# Side-chain replacements in a minibinder against TpbA

The binder covered a largely helical surface on the tyrosine-protein phosphatase domain of TpbA, a dual specificity protein phosphatase from Pseudomonas aeruginosa. This surface combined hydrophobic side chains with charged residues and an adjoining loop.

Target sequence: DPSINLYRMSPTLYRSALPNAQSVALLQRLQVKTVVSFIKDDDRAWLGQAPVRVVSLPTHADRVDDAEVLSVLRQLQAAEREGPVLMHCKHGNNRTGLFAAMYRIVVQGWDKQAALEEMQRGGFGDEDDMRDASAYVRGADVDGL

Starting binder, 63 residues: SKGEEKTFTRKLIKFFGERAERFKALVKKLKKAGKPKKYEKLKKSYDGVEEILKELNQDLAAV

Backbone model:
Amino acid sequence: DPSINLYRMSPTLYRSALPNAQSVALLQRLQVKTVVSFIKDDDRAWLGQAPVRVVSLPTHADRVDDAEVLSVLRQLQAAEREGPVLMHCKHGNNRTGLFAAMYRIVVQGWDKQAALEEMQRGGFGDEDDMRDASAYVRGADVDGL
Amino acid sequence: SKGEEKTFTRKLIKFFGERAERFKALVKKLKKAGKPKKYEKLKKSYDGVEEILKELNQDLAAV
Repeated sequence: DPSINLYRMSPTLYRSALPNAQSVALLQRLQVKTVVSFIKDDDRAWLGQAPVRVVSLPTHADRVDDAEVLSVLRQLQAAEREGPVLMHCKHGNNRTGLFAAMYRIVVQGWDKQAALEEMQRGGFGDEDDMRDASAYVRGADVDGL
Repeated sequence: SKGEEKTFTRKLIKFFGERAERFKALVKKLKKAGKPKKYEKLKKSYDGVEEILKELNQDLAAV
């Protein structure tokens, strides 16, 4: 669903921009059990009474922290054991793109280049918004010191 | 499941272990080049990743 930048990453993981009340029917059809947010907005506001667990993991878009990456990946895996998960930020391209790339690499065993190409060229958004995320995935944050 | 948790932890160790090796190599270069500000900044990042690896290895060993 391109209206909220929604895409399927695996049988149990979806990614998107910030959903809205009109998204609820689709998420129910997809059997999403957990929504993970990387922003401070309260997802219960658009979910209403839907029987979906809300997990808030606000992260920094302009600063990537190894401990944050570890924490998010652990939370995603734990949530996936309960059923399909949707993860999102505001636009679905920077914070969500970072963690999508890391999921591809760590969980699914993708090459870093393939994950970078998906993040930057998958139609998710503006490449400039993803500069720090791309540097982390590429390892340029280490090399550039 | 317990097997899936161990597999996931090993994948995390692989990723962060590779990062740690890159930090370690660069820390040695910066120490030899006499660049103490860059050395100290990189050393903090390296130490952080090593702490993550220690925690992950403890998780693998736990019963």

All structures and binding effects described here were computed; none was measured. Each mutant was made from, and compared with, the best binder so far, termed the working design.

## Glu4 to Ala, Phe15 to Tyr, Glu21 to Ser, Val27 to Ala

In the binder's first helix, Phe15 lay against target Met102, Val106 and Tyr136, Glu4 grazed target Gln77, and the other two made no lasting contact. With these replacements, predicted binding held steady. Tyr15 exchanged target Tyr136 for Ile105, suggesting room for a hydroxyl group.

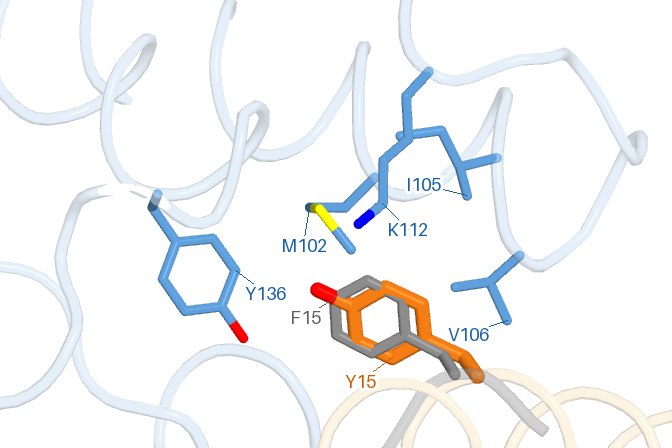
Phe15 to Tyr, with the old side chain gray, the new one orange, and target Met102, Ile105, Val106, Lys112 and Tyr136 blue. The close-ups each come from a single predicted structure, whose polar contacts are dashed; the discussion ignores those that don't recur across predictions.

## Glu4 to Ala, Glu21 to Ser, Leu42 to Ala, Glu50 to Gln

Only Leu42, in the second helix, had a firm contact, with target Leu145. This mutant's predicted binding was judged equivalent. Ala42 scarcely reached Leu145, but binder Phe23 and Leu26 now met it, perhaps compensating.

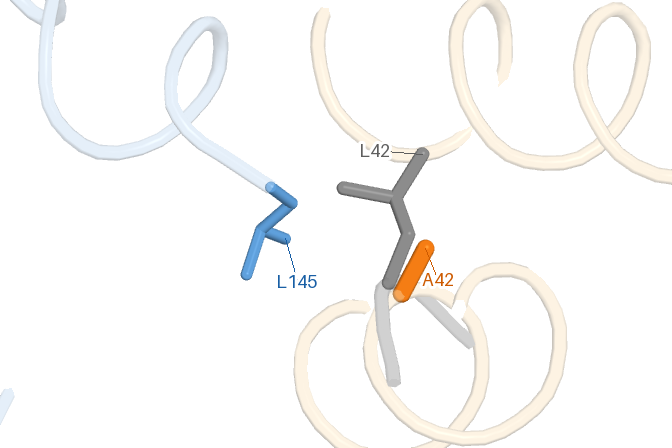
Leu42 to Ala beside target Leu145.

## Val49 to Leu

Val49, in the second helix, rested on target Asp66. Predicted affinity rose slightly, and the mutant became the working design. Leu49 kept that contact, and binder Arg19 now also packed against Asp66, so the longer side chain may have improved the local fit.

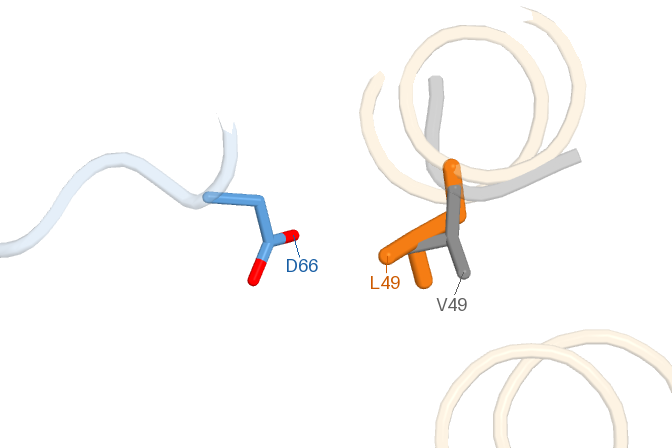
Val49 to Leu beside target Asp66.

## Gly3 to Glu, Glu4 to Ala, Pro36 to Lys, Ser45 to Ile

None of these residues consistently touched the target in the working design. The set was a predicted gain for binding and was carried forward. Ile45 brushed target Asp66 and Leu145, and binder Arg22 hydrogen-bonded to the backbone of target Gly139. Removing glycine and proline may also have steadied the helices, although no replacement was isolated.

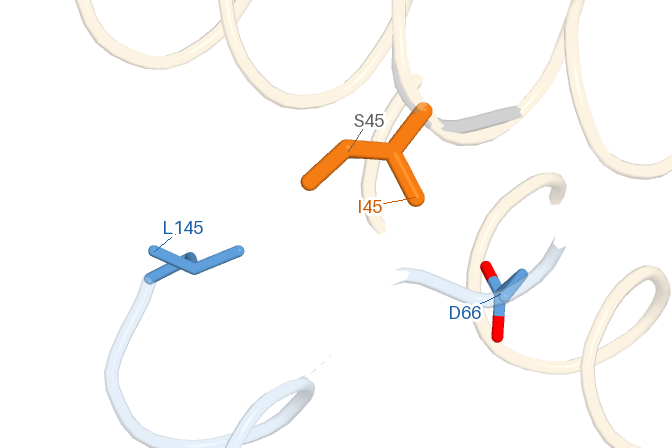
Ser45 to Ile with target Asp66 and Leu145.

## Arg22 to Asp

Arg22, in the first helix, contacted target Gly139 but lay near the like charge of target Lys112. In the model, aspartate left the binder no better or worse at binding. The binder shifted, and Asp22 approached target Asp143, possibly trading one repulsion for another.

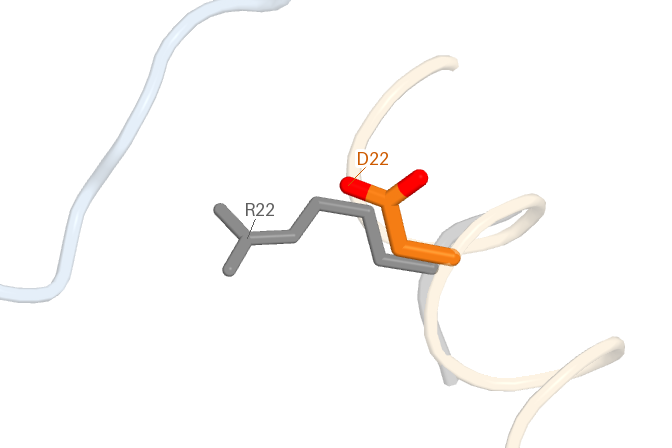
Arg22 to Asp, with the earlier binder superimposed.

## Phe15 to Gly, Arg22 to Asp, Glu40 to Gln

Phe15 covered target Met102, Val106 and Tyr136, Arg22 met target Gly139, and Glu40 had no steady partner. With these replacements, predicted binding weakened greatly. The binder could not be placed reliably. Glycine was the likeliest cause, since it removes a hydrophobic side chain and destabilizes helices.

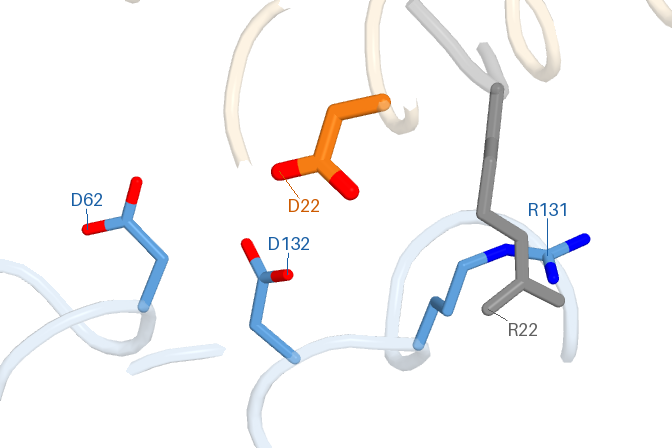
Arg22 to Asp in superimposed binders, with target Asp62, Arg131 and Asp132.

## Thr9 to Leu, Glu40 to Ala, Leu42 to Ala

Leu42 touched target Leu145, whereas Thr9 and Glu40 lacked stable contacts. The mutant's predicted binding was judged better, and it became the working design. Leu9 grazed target Arg74 and Ala42 grazed Leu145, while binder Leu26 and Leu56 gained target Leu145 and Leu70, respectively. Broader hydrophobic contact may have helped, but the credit could not be divided.

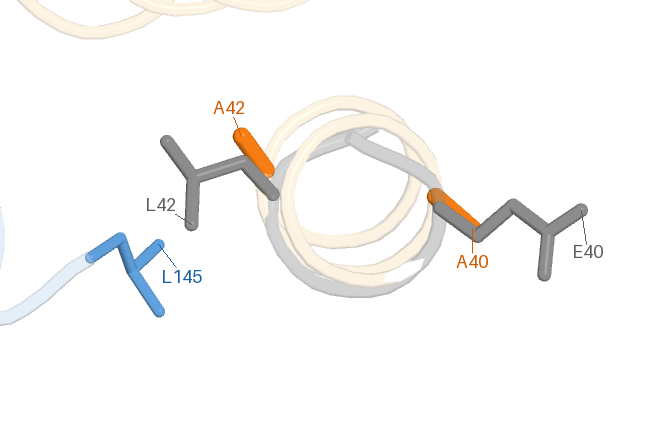
Leu42 to Ala and Glu40 to Ala, with target Leu145.

## Lys11 to Gly, Phe15 to Gly, Arg22 to Asp

Lys11 lay along target Val106 and Val107, hydrogen-bonding to the latter's backbone. Phe15 covered the neighboring patch, and Arg22 touched target Val142. Predicted affinity fell sharply, and no dependable arrangement emerged. Two glycines a turn apart probably both stripped away packing and loosened the first helix.

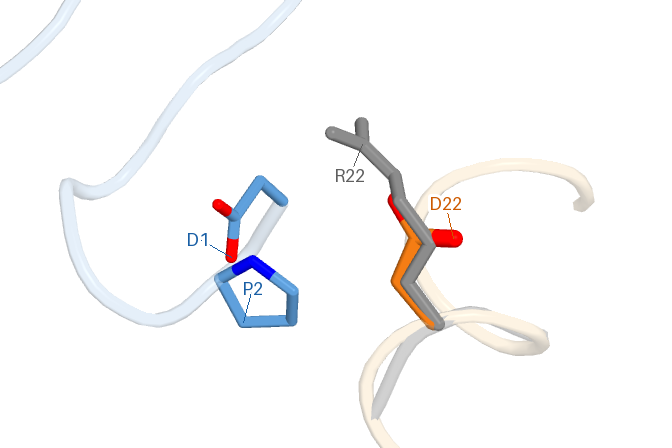
Arg22 to Asp in superimposed binders, with target Asp1 and Pro2.

## Val27 to Met

Val27, in the first helix, had no lasting target contact. Its replacement was neutral for predicted binding. Met27 likewise stayed off the target, which probably explained the indifference.

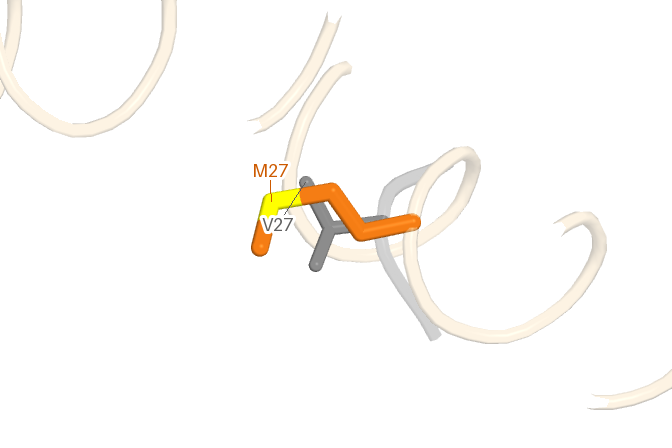
Val27 to Met in the binder.

## Lys11 to Glu, Phe16 to Trp, Lys38 to Leu, Ile52 to Asn

Phe16 and Ile52 both pressed against target Asp66 and Leu70, with Phe16 also reaching Val69. Lys11 met target Val106 and Val107, and Lys38 met target Leu145. In the model, this set left the binder far worse at binding, with no trustworthy placement. Bulky tryptophan and polar asparagine may have disrupted packing around Leu70, although the lysine replacements could also have contributed.

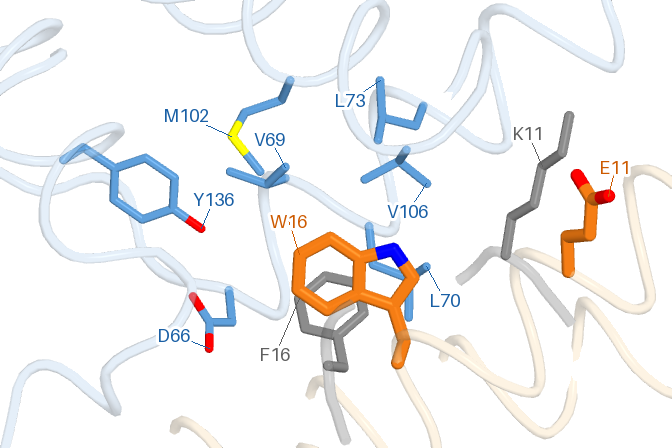
Phe16 to Trp and Lys11 to Glu, with target residues including Asp66, Val69, Leu70 and Val106.

## Glu21 to Ser, Lys44 to Ala

These residues, one on each helix, did not engage the target. With both replaced, predicted binding was essentially unchanged. Neither new side chain found a partner, suggesting that these charges were dispensable.

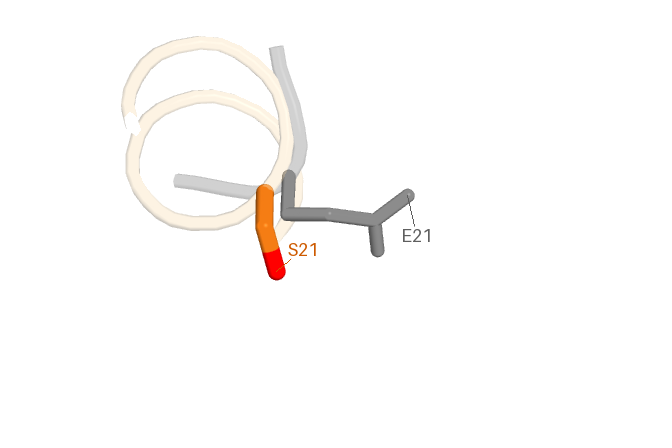
Glu21 to Ser in the binder.

## Phe16 to Arg, Arg19 to Tyr, Leu49 to Lys

All three contacted target Asp66, with Arg19 forming salt bridges to it and to target Asp141. The mutant's predicted binding was judged far worse, and its position on the target was uncertain. Losing those bridges while bringing charge toward target Val69 and Leu70 plausibly outweighed any new attraction to Asp66.

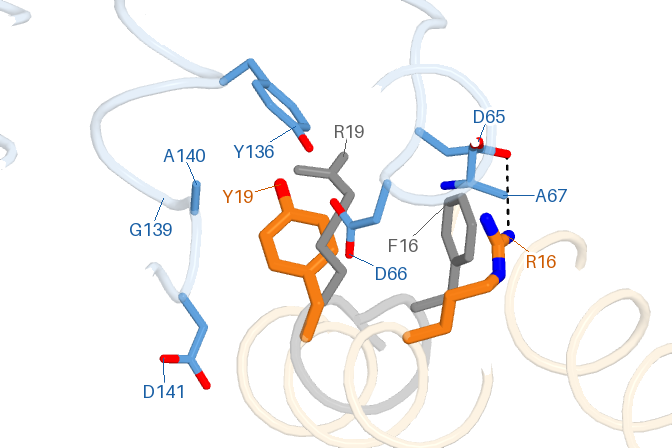
Arg19 to Tyr and Phe16 to Arg in superimposed binders, with target residues including Asp66, Tyr136 and Asp141.

## Lys11 to Gly, Phe15 to Val, Ile45 to Lys

Lys11 and Phe15 shared target Val106, while Ile45 lightly touched target Asp66 and Leu145. Predicted affinity stayed about level. Gly11 lost the hydrogen bond, but Val15 retained Val106. New salt bridges, from Lys45 to Asp66 and from binder Glu18 to target Lys112, may have offset the reduced packing.

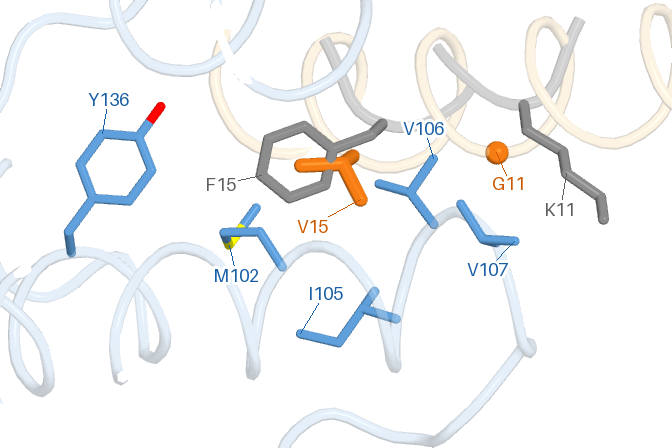
Phe15 to Val and Lys11 to Gly, with target Met102, Ile105, Val106, Val107 and Tyr136.

## Thr7 to Glu, Phe8 to Tyr, Lys11 to Gly, Lys41 to Ala

Phe8 sat among target Leu73, Arg74, Gln77 and Val107. Lys11 bonded to Val107, Lys41 touched target Leu145, and Thr7 had no steady partner. The combination was neutral for predicted binding. Tyr8 hydrogen-bonded to the backbone of Leu73 and Arg74, perhaps making up for the lost lysine contacts.

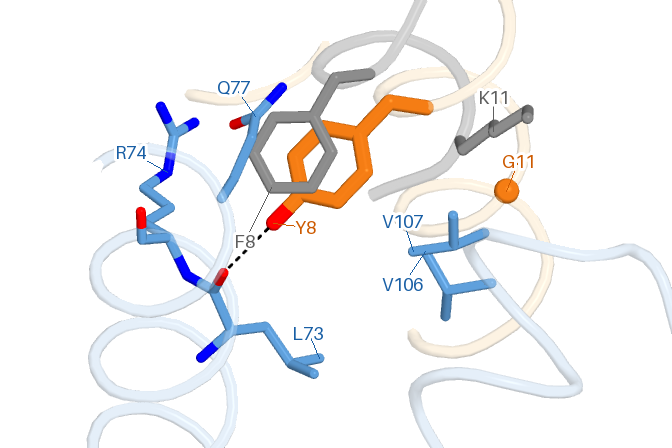
Phe8 to Tyr and Lys11 to Gly, with target Leu73, Arg74, Gln77, Val106 and Val107.

## Glu51 to Arg

Glu51, in the second helix, made no persistent target contact. In the model, reversing its charge left binding about the same. Arg51 found no partner either, and binder Glu5 lost its salt bridge to target Arg81 without apparent cost.

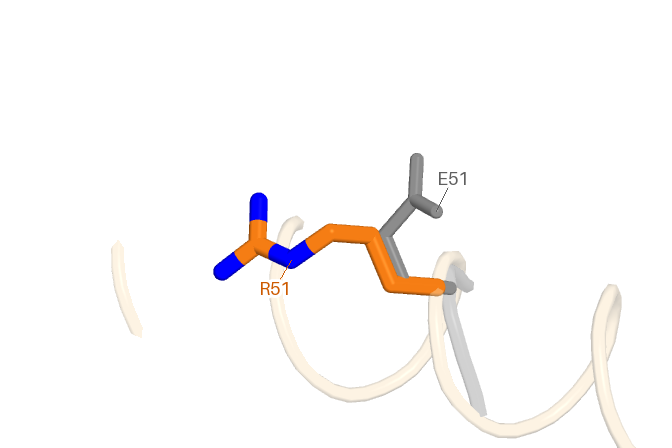
Glu51 to Arg in the binder.

## Arg22 to Asp, Glu51 to Arg

Arg22 lay against target Val142 and near target Lys112, while Glu51 was off the interface. With both replacements, predicted binding improved slightly, and the pair was kept. Asp22 grazed target Ala140, and binder Arg19 gained a hydrogen bond to the backbone of target Tyr136. Relief of repulsion from Lys112 may have helped, but each replacement had been neutral alone (Asp22 in an earlier working design), and the contacts did not clearly explain the difference.

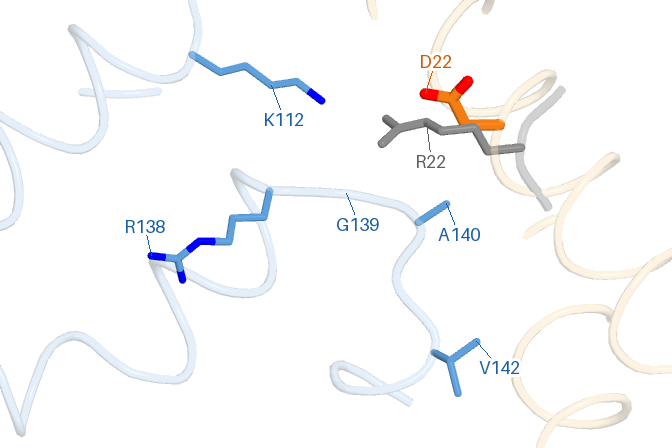
Arg22 to Asp with target Lys112, Arg138, Gly139, Ala140 and Val142.

## The resulting design and the target's preferences

That mutant was the best overall: SKEAEKTFLRKLIKFFGERAEDFKALVKKLKKAGKKKKYAKAKKIYDGLERILKELNQDLAAV

It carried Gly3 to Glu, Glu4 to Ala, Thr9 to Leu, Arg22 to Asp, Pro36 to Lys, Glu40 to Ala, Leu42 to Ala, Ser45 to Ile, Val49 to Leu and Glu51 to Arg. Its predicted binding was far better than the starting binder's, and its interface was confidently modelled.

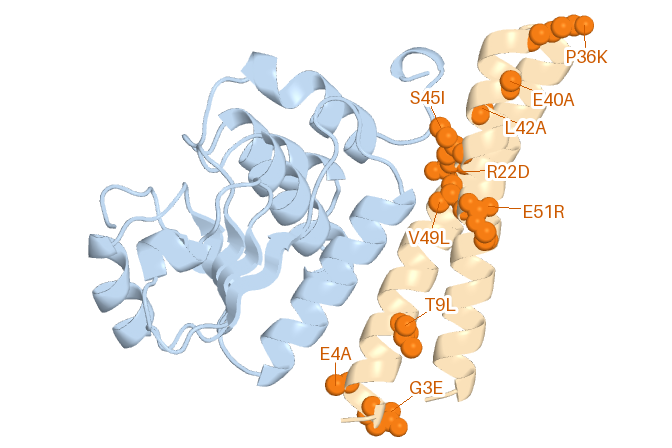
The final complex, with the target pale blue, the binder pale orange and side chains differing from the start as orange spheres.

The predictions favored a hydrophobic binder face, with Phe8, Leu12, Phe16, Ile52 and Leu56 covering the region of target Leu70 and Leu73. They also favored binder Arg19 and Leu49 at target Asp66, while binder Phe23, Leu26, Lys38 and Lys41 lined the target stretch from Gly139 to Leu145, and binder Asp59 paired with target Arg74. Within combined replacements, binder position 8 accepted tyrosine, position 15 accepted tyrosine or valine, and position 11 tolerated even glycine. The choices to avoid, each inferred only from combinations, were glycine at 15, tryptophan or arginine at 16, loss of arginine at 19, and charged or polar side chains at 49 and 52.